# Mutations in a minibinder against a penicillinase repressor

The target is a penicillinase repressor from Planctomycetota.

Target sequence: MAPEGTLTPAQFEIMNVVWNHARQGATVAEIWREISESREVSRTTILNLVDRLEKRGWLKRREGQGVNRFVGTLSRDKTASLLTGDFVDDFFGGSASELVMSLLGSKRLKPDEIQQLERLIEDYTSQAKSPEQNERKAPRNDR

Starting binder: SRGEYQAYKDFFRWLLEGLVRSNPDFAREIAEFLRRGEEGIEEMASAFVAAFDDPEGEDPELAVEAMKDVLREVLL

The predicted pose of the binder on its target:
């Protein structure tokens, strides 16, 4: 089953620790300890994030005696490809993308042309997204 | 906080690297666009943050600052 939604920076921190543990996976305690080296976070916060990542399909547990270890359901590179595929479509859109690539390929843009292009891209991404595409973000239950 | 800033940078760098790896034809055109000025860096950083940051995040200005720094590092 494919994972649902996207990752936040906090969830990426957890996934990154798990990916670095490769096939063995990581326990909640190991994840908490490694993230705590760079910022303050409670073990309970990590527990809740791991639980949500598992429920949404980003992590799975390796069942075993005693302590649960978690592994990623996708590799680090496959996850980045999955998440960024939607960005290309959202940021550029059909006609907005064609306009940007045409201007970049044909000539240097003047400051007012860059500003106009930026407004067009923001208008397109905020109001003109296709209903059948990734206009709305997946529901987030990681709070 | 400074830990949150670094978390944003690590996250956005990972996504940007994935994007560039998956879209090499667009990567060069985007890099040339961004080299034309700081306005491009700010606008792309803002779009990236809008696409990938948690909408319930507490510090969107920090996220944009972090992404701008990621883009500057890639262009240099």

Every structure here is a computed model, and every binding outcome is predicted from such models rather than measured.

## R36S

Replacing R36 in binder helix 2 with serine leaves predicted binding about the same. The arginine lies against target R108, whereas serine hydrogen-bonds to target E113. The binder shifts and picks up nonpolar contacts elsewhere, without evident benefit. The starting binder remains the working design.

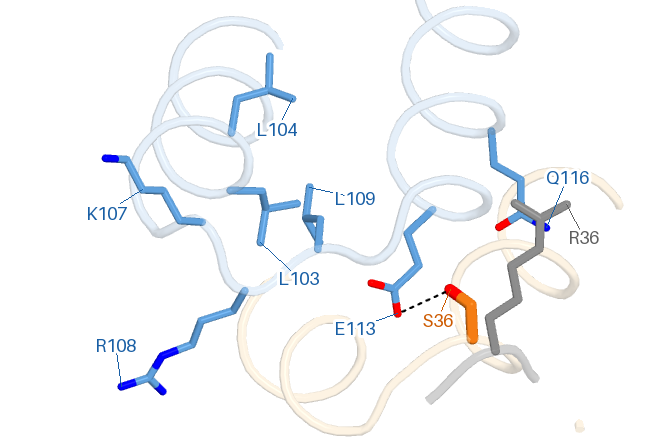
R36S near target R108 and E113, with the old side chain gray, the new one orange and target residues blue. Only one of the repeated predictions is pictured each time, with dashes for its possible hydrogen bonds; some don't hold up in repeat predictions, and the text doesn't count them.

## R21A

The helix 1 mutant R21A performs much like the working design in silico and is set aside. Alanine gives up a salt bridge to target D77 and finds no lasting contact, which suggests that the bridge contributes little.

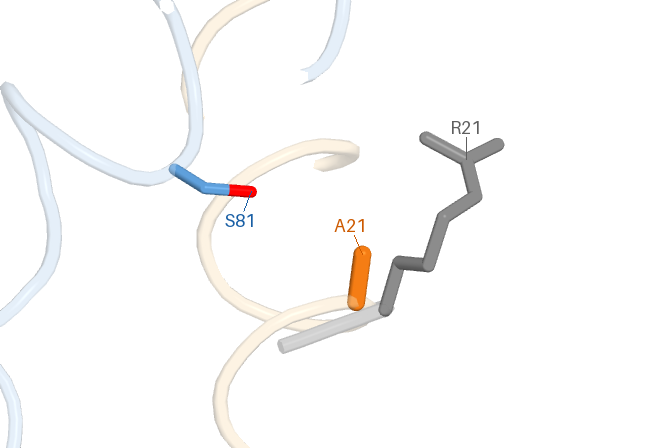
R21A near target S81, with the old binder overlaid on the new pose.

## L19Y

L19Y, also in helix 1, is disfavored by the calculation. Leucine and tyrosine both touch target T84, F87 and V88, so contacts alone do not explain the loss. The binder moves, and this largely nonpolar patch may accommodate the hydroxyl poorly.

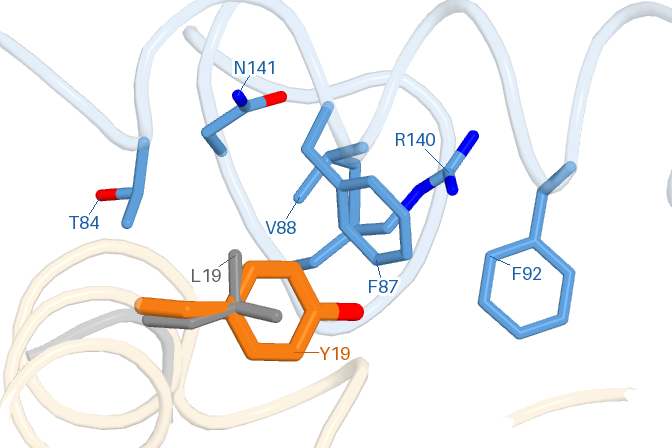
L19Y beside target T84, F87 and V88, with the old binder overlaid.

## L19N

With L19N, predicted binding is reduced, so leucine stays. Asparagine hydrogen-bonds to the side chain and backbone of target T84 but loses F87 and V88. The new bonds apparently fail to repay the lost hydrophobic packing.

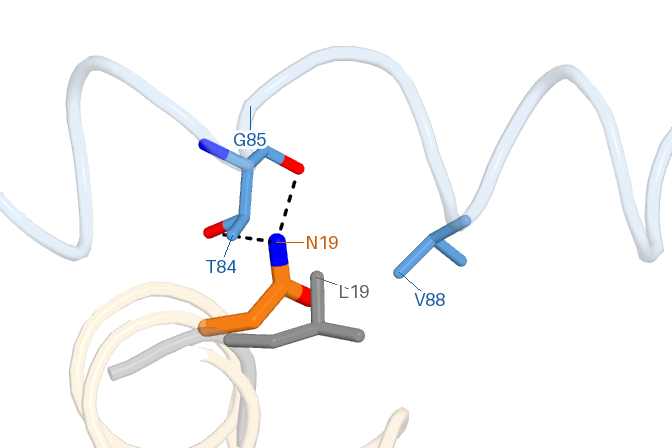
L19N beside target T84, G85 and V88, with the old binder overlaid.

## W14F and A50S

Combining W14F in helix 1 with A50S in helix 3 makes little difference to the calculation, and neither is kept. Tryptophan contacts target L7, F12, W19, R76, T79, A80 and L83 and hydrogen-bonds to the R76 backbone. Phenylalanine loses that bond, L7 and L83, but its ring may fill enough of the site. Binder position 50 has no stable contact before or after.

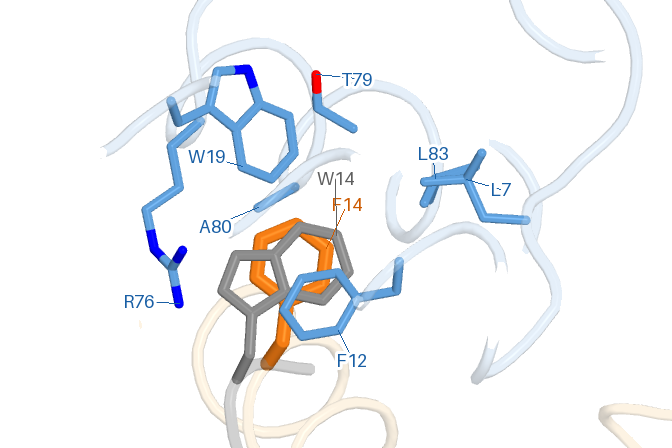
W14F among target F12, W19, R76, T79 and A80.

## A7M

A7M, in helix 1, outperforms the working design in silico and replaces it. Alanine reaches only target E13, while methionine also reaches P9, A10 and R39. Its long, flexible side chain probably covers surface that a methyl group leaves open. The binder also resettles, and its S22 gains a hydrogen bond to target T84.

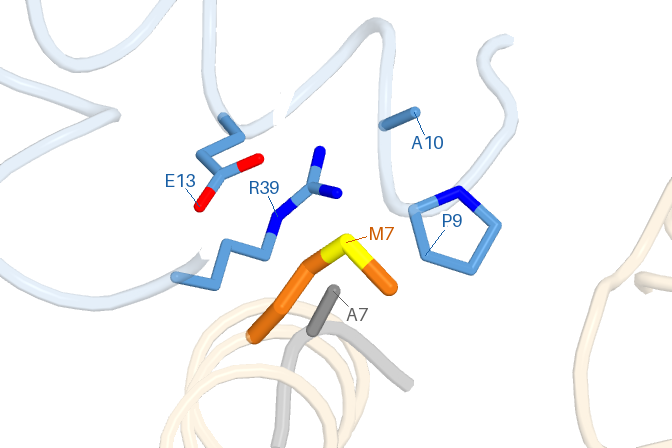
A7M with target P9, A10, E13 and R39.

## L19F

Predicted binding is essentially unchanged by L19F, and leucine is retained. In the working design, leucine touches target T84, and phenylalanine adds F87. Although the background now includes M7, tolerance of this ring suggests that tyrosine's drawback is polarity more than size.

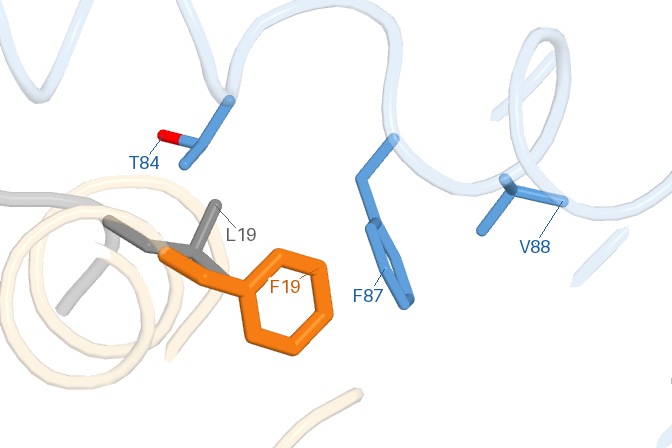
L19F beside target T84, F87 and V88.

## F48L and F52Y

The helix 3 pair F48L and F52Y is neutral in the calculation and is not carried forward. Both original rings rest on target F87. L48 keeps that contact and adds target F91, while Y52 only grazes target L7 and F87. Elsewhere, binder E56 gains a salt bridge to target R52 as binder L19 and A51 lose packing, so gains and losses may cancel.

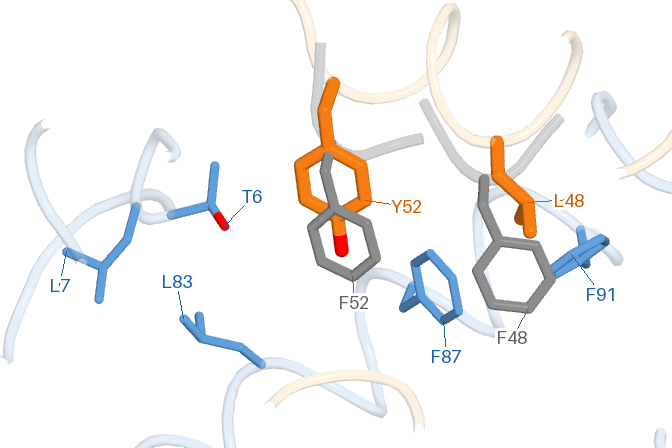
F48L and F52Y near target L7, F87 and F91.

## L19V and D54N

A mutant carrying L19V and the loop mutation D54N underperforms in silico. Valine still touches target T84, position 54 moves from target T8 to P9, and binder L15 loses target L83. The shorter, branched valine may pack less well, but its effect cannot be separated from removing the charge at 54.

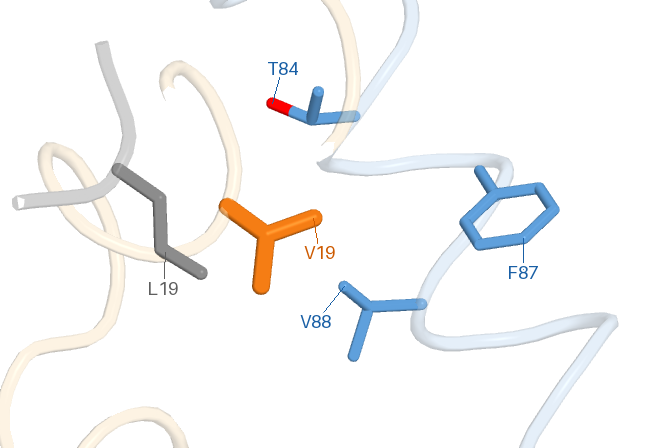
L19V beside target T84, F87 and V88.

## W14A and F33V

Together, W14A and F33V are strongly disfavored by the calculation. Of tryptophan's broad site, alanine retains only target F12. In helix 2, valine loses the contacts that phenylalanine makes with target L103, L109 and L117. Lost hydrophobic burial is the likely cause, though the share due to each mutation is unknown.

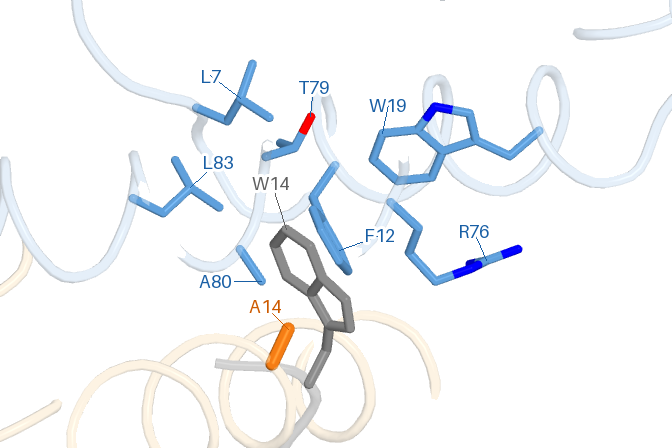
W14A among target L7, F12, W19, R76 and L83.

## E56Q

The loop mutation E56Q has no appreciable effect on predicted binding and is dropped. Neither side chain engages the target consistently, which may be why removing the charge matters little, even as contacts rearrange elsewhere.

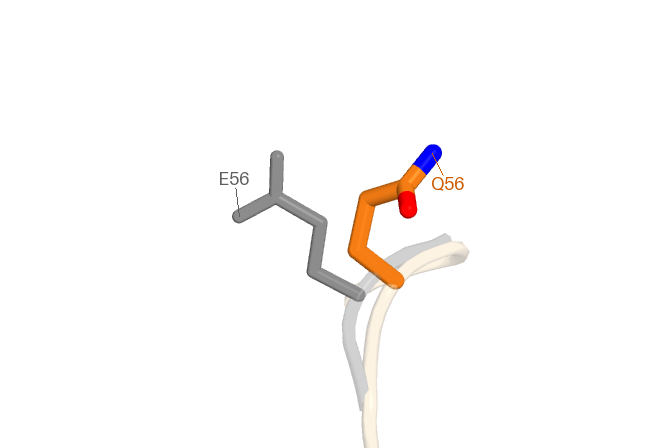
E56Q with the old binder overlaid and no target residue close enough to draw.

## A47I

The calculation favors A47I, in helix 3, and it joins A7M in the working design. Alanine merely brushes target F91, whereas isoleucine settles against F92. A larger aliphatic group plausibly fits this aromatic surface better. The predicted gain comes despite the loss of polar contacts from binder S22 and R36.

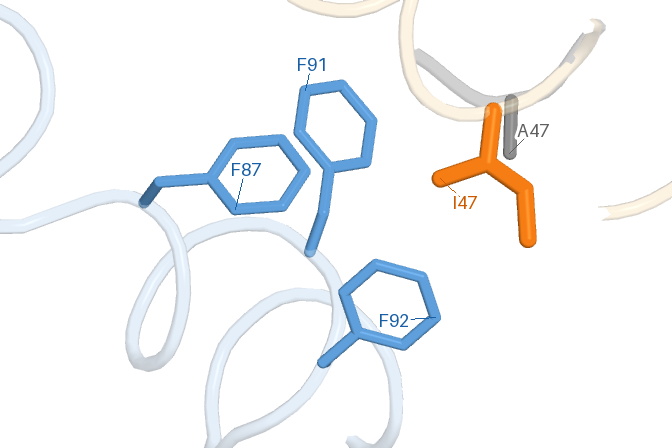
A47I near target F87, F91 and F92, with the old binder overlaid.

## F33L and V64L

F33L paired with V64L roughly matches the working design in silico, and neither is adopted. Binder F33 has no persistent contact in this background, and leucine finds target L103. Position 64, in helix 4, makes no lasting contact either way. Binder F26 loses target V88, possibly offsetting the added packing.

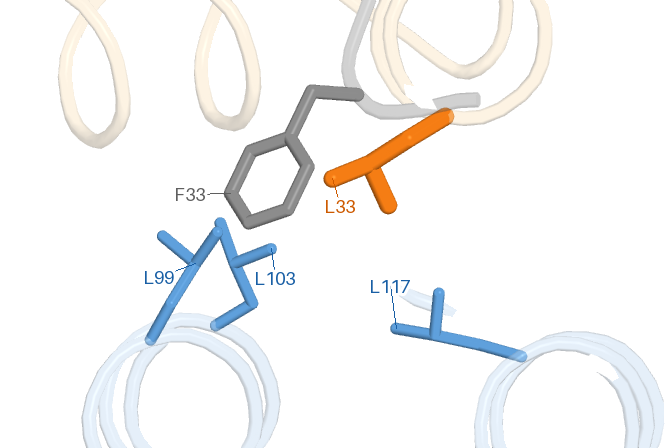
F33L near target L99, L103 and L117, with the old binder overlaid.

## E43P and F52Y

Predicted binding holds steady with E43P and F52Y, both in helix 3, so the working design stands. Proline touches target E113, where glutamate has no regular partner. Tyrosine keeps target F87, trades T84 for T6 and hydrogen-bonds to the L83 backbone. Proline can strain a helix and might mask a benefit, but the earlier mutant containing F52Y is also neutral.

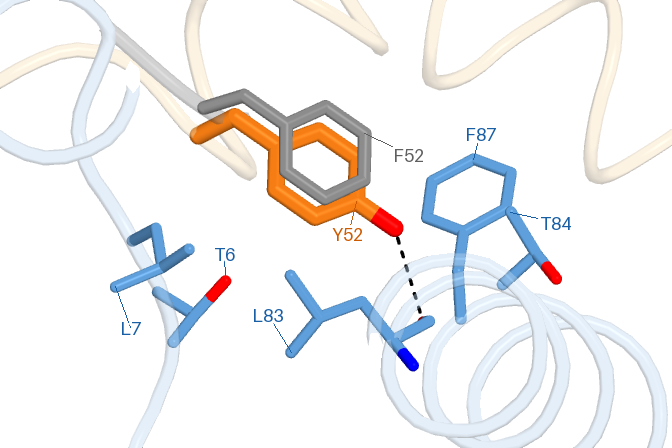
F52Y with target T6, L83, T84 and F87.

## F48R

F48R sharply reduces predicted binding. Arginine keeps target F87 and adds F91, just as leucine does in the neutral F48L and F52Y mutant. The likely difference is the cost of placing a charge in a hydrophobic patch. The binder shifts, with its L15 and F52 losing target T84 and its A51 losing target F87.

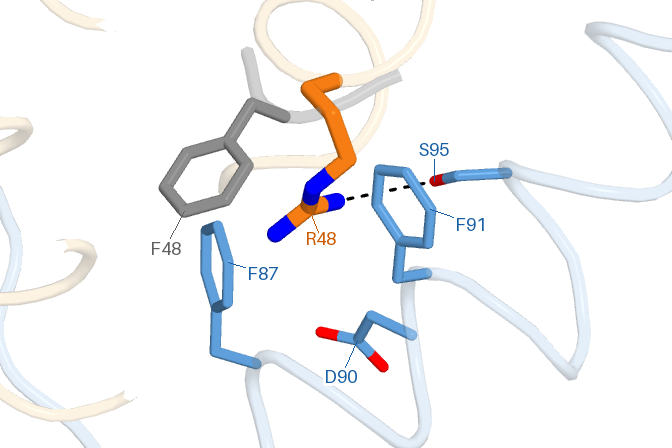
F48R near target F87, D90 and F91, with the old binder overlaid.

## S22N and D53V

With S22N in helix 1 and D53V in a loop, predicted binding is improved, and both enter the working design. Serine only skims target S81, and aspartate only skims target P9. Their replacements pack against these respective partners, with valine offering a nonpolar match for the proline ring. Binder E39 also gains a salt bridge to target R108 as the pose changes. Neither mutation can be credited alone.

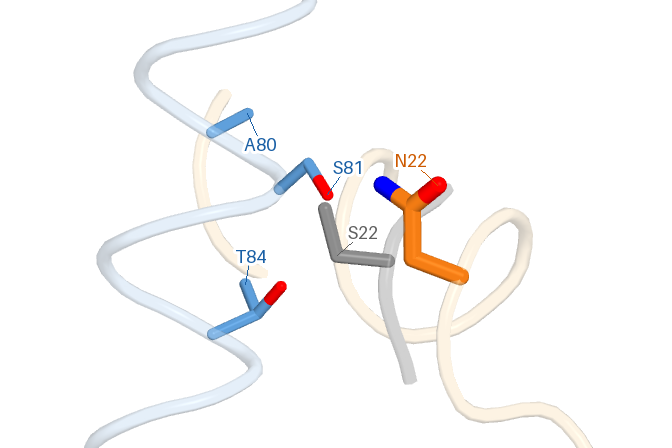
S22N beside target A80, S81 and T84.

## The resulting design

The best design overall carries A7M, S22N, A47I and D53V. It far outperforms the starting binder in silico, and its interface is modeled with confidence.

Final binder: SRGEYQMYKDFFRWLLEGLVRNNPDFAREIAEFLRRGEEGIEEMASIFVAAFVDPEGEDPELAVEAMKDVLREVLL

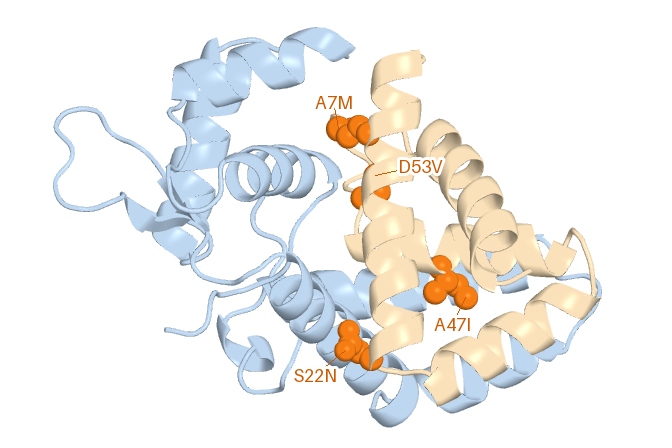
The whole final complex, with the target pale blue, the binder pale orange and side chains that differ from the start as orange spheres.

## What this target wants from a binder

The predictions favor a mostly hydrophobic face built from binder helices 1 and 3. On helix 1, they favor a long side chain such as methionine at 7, against target P9, A10, E13 and R39. Position 14 appears to suit a large aromatic residue, beside target F12 and W19. At 19, near target T84, leucine or phenylalanine serves. Binder F11 and L15 also contribute packing, although neither is varied.

Around target F87, F91 and F92, the calculation prefers isoleucine to alanine at binder position 47 and a nonpolar residue at 48, with binder F26 and F52 packing on the same patch. Asparagine at 22 and valine at 53 are favored as a pair, while the charges at 21, 36 and 56 each seem dispensable.

The predictions argue against arginine at 48, polar groups at 19, combining L19V with D54N, and shrinking 14 and 33 together. An added hydrogen bond should not be expected to make up for lost hydrophobic packing.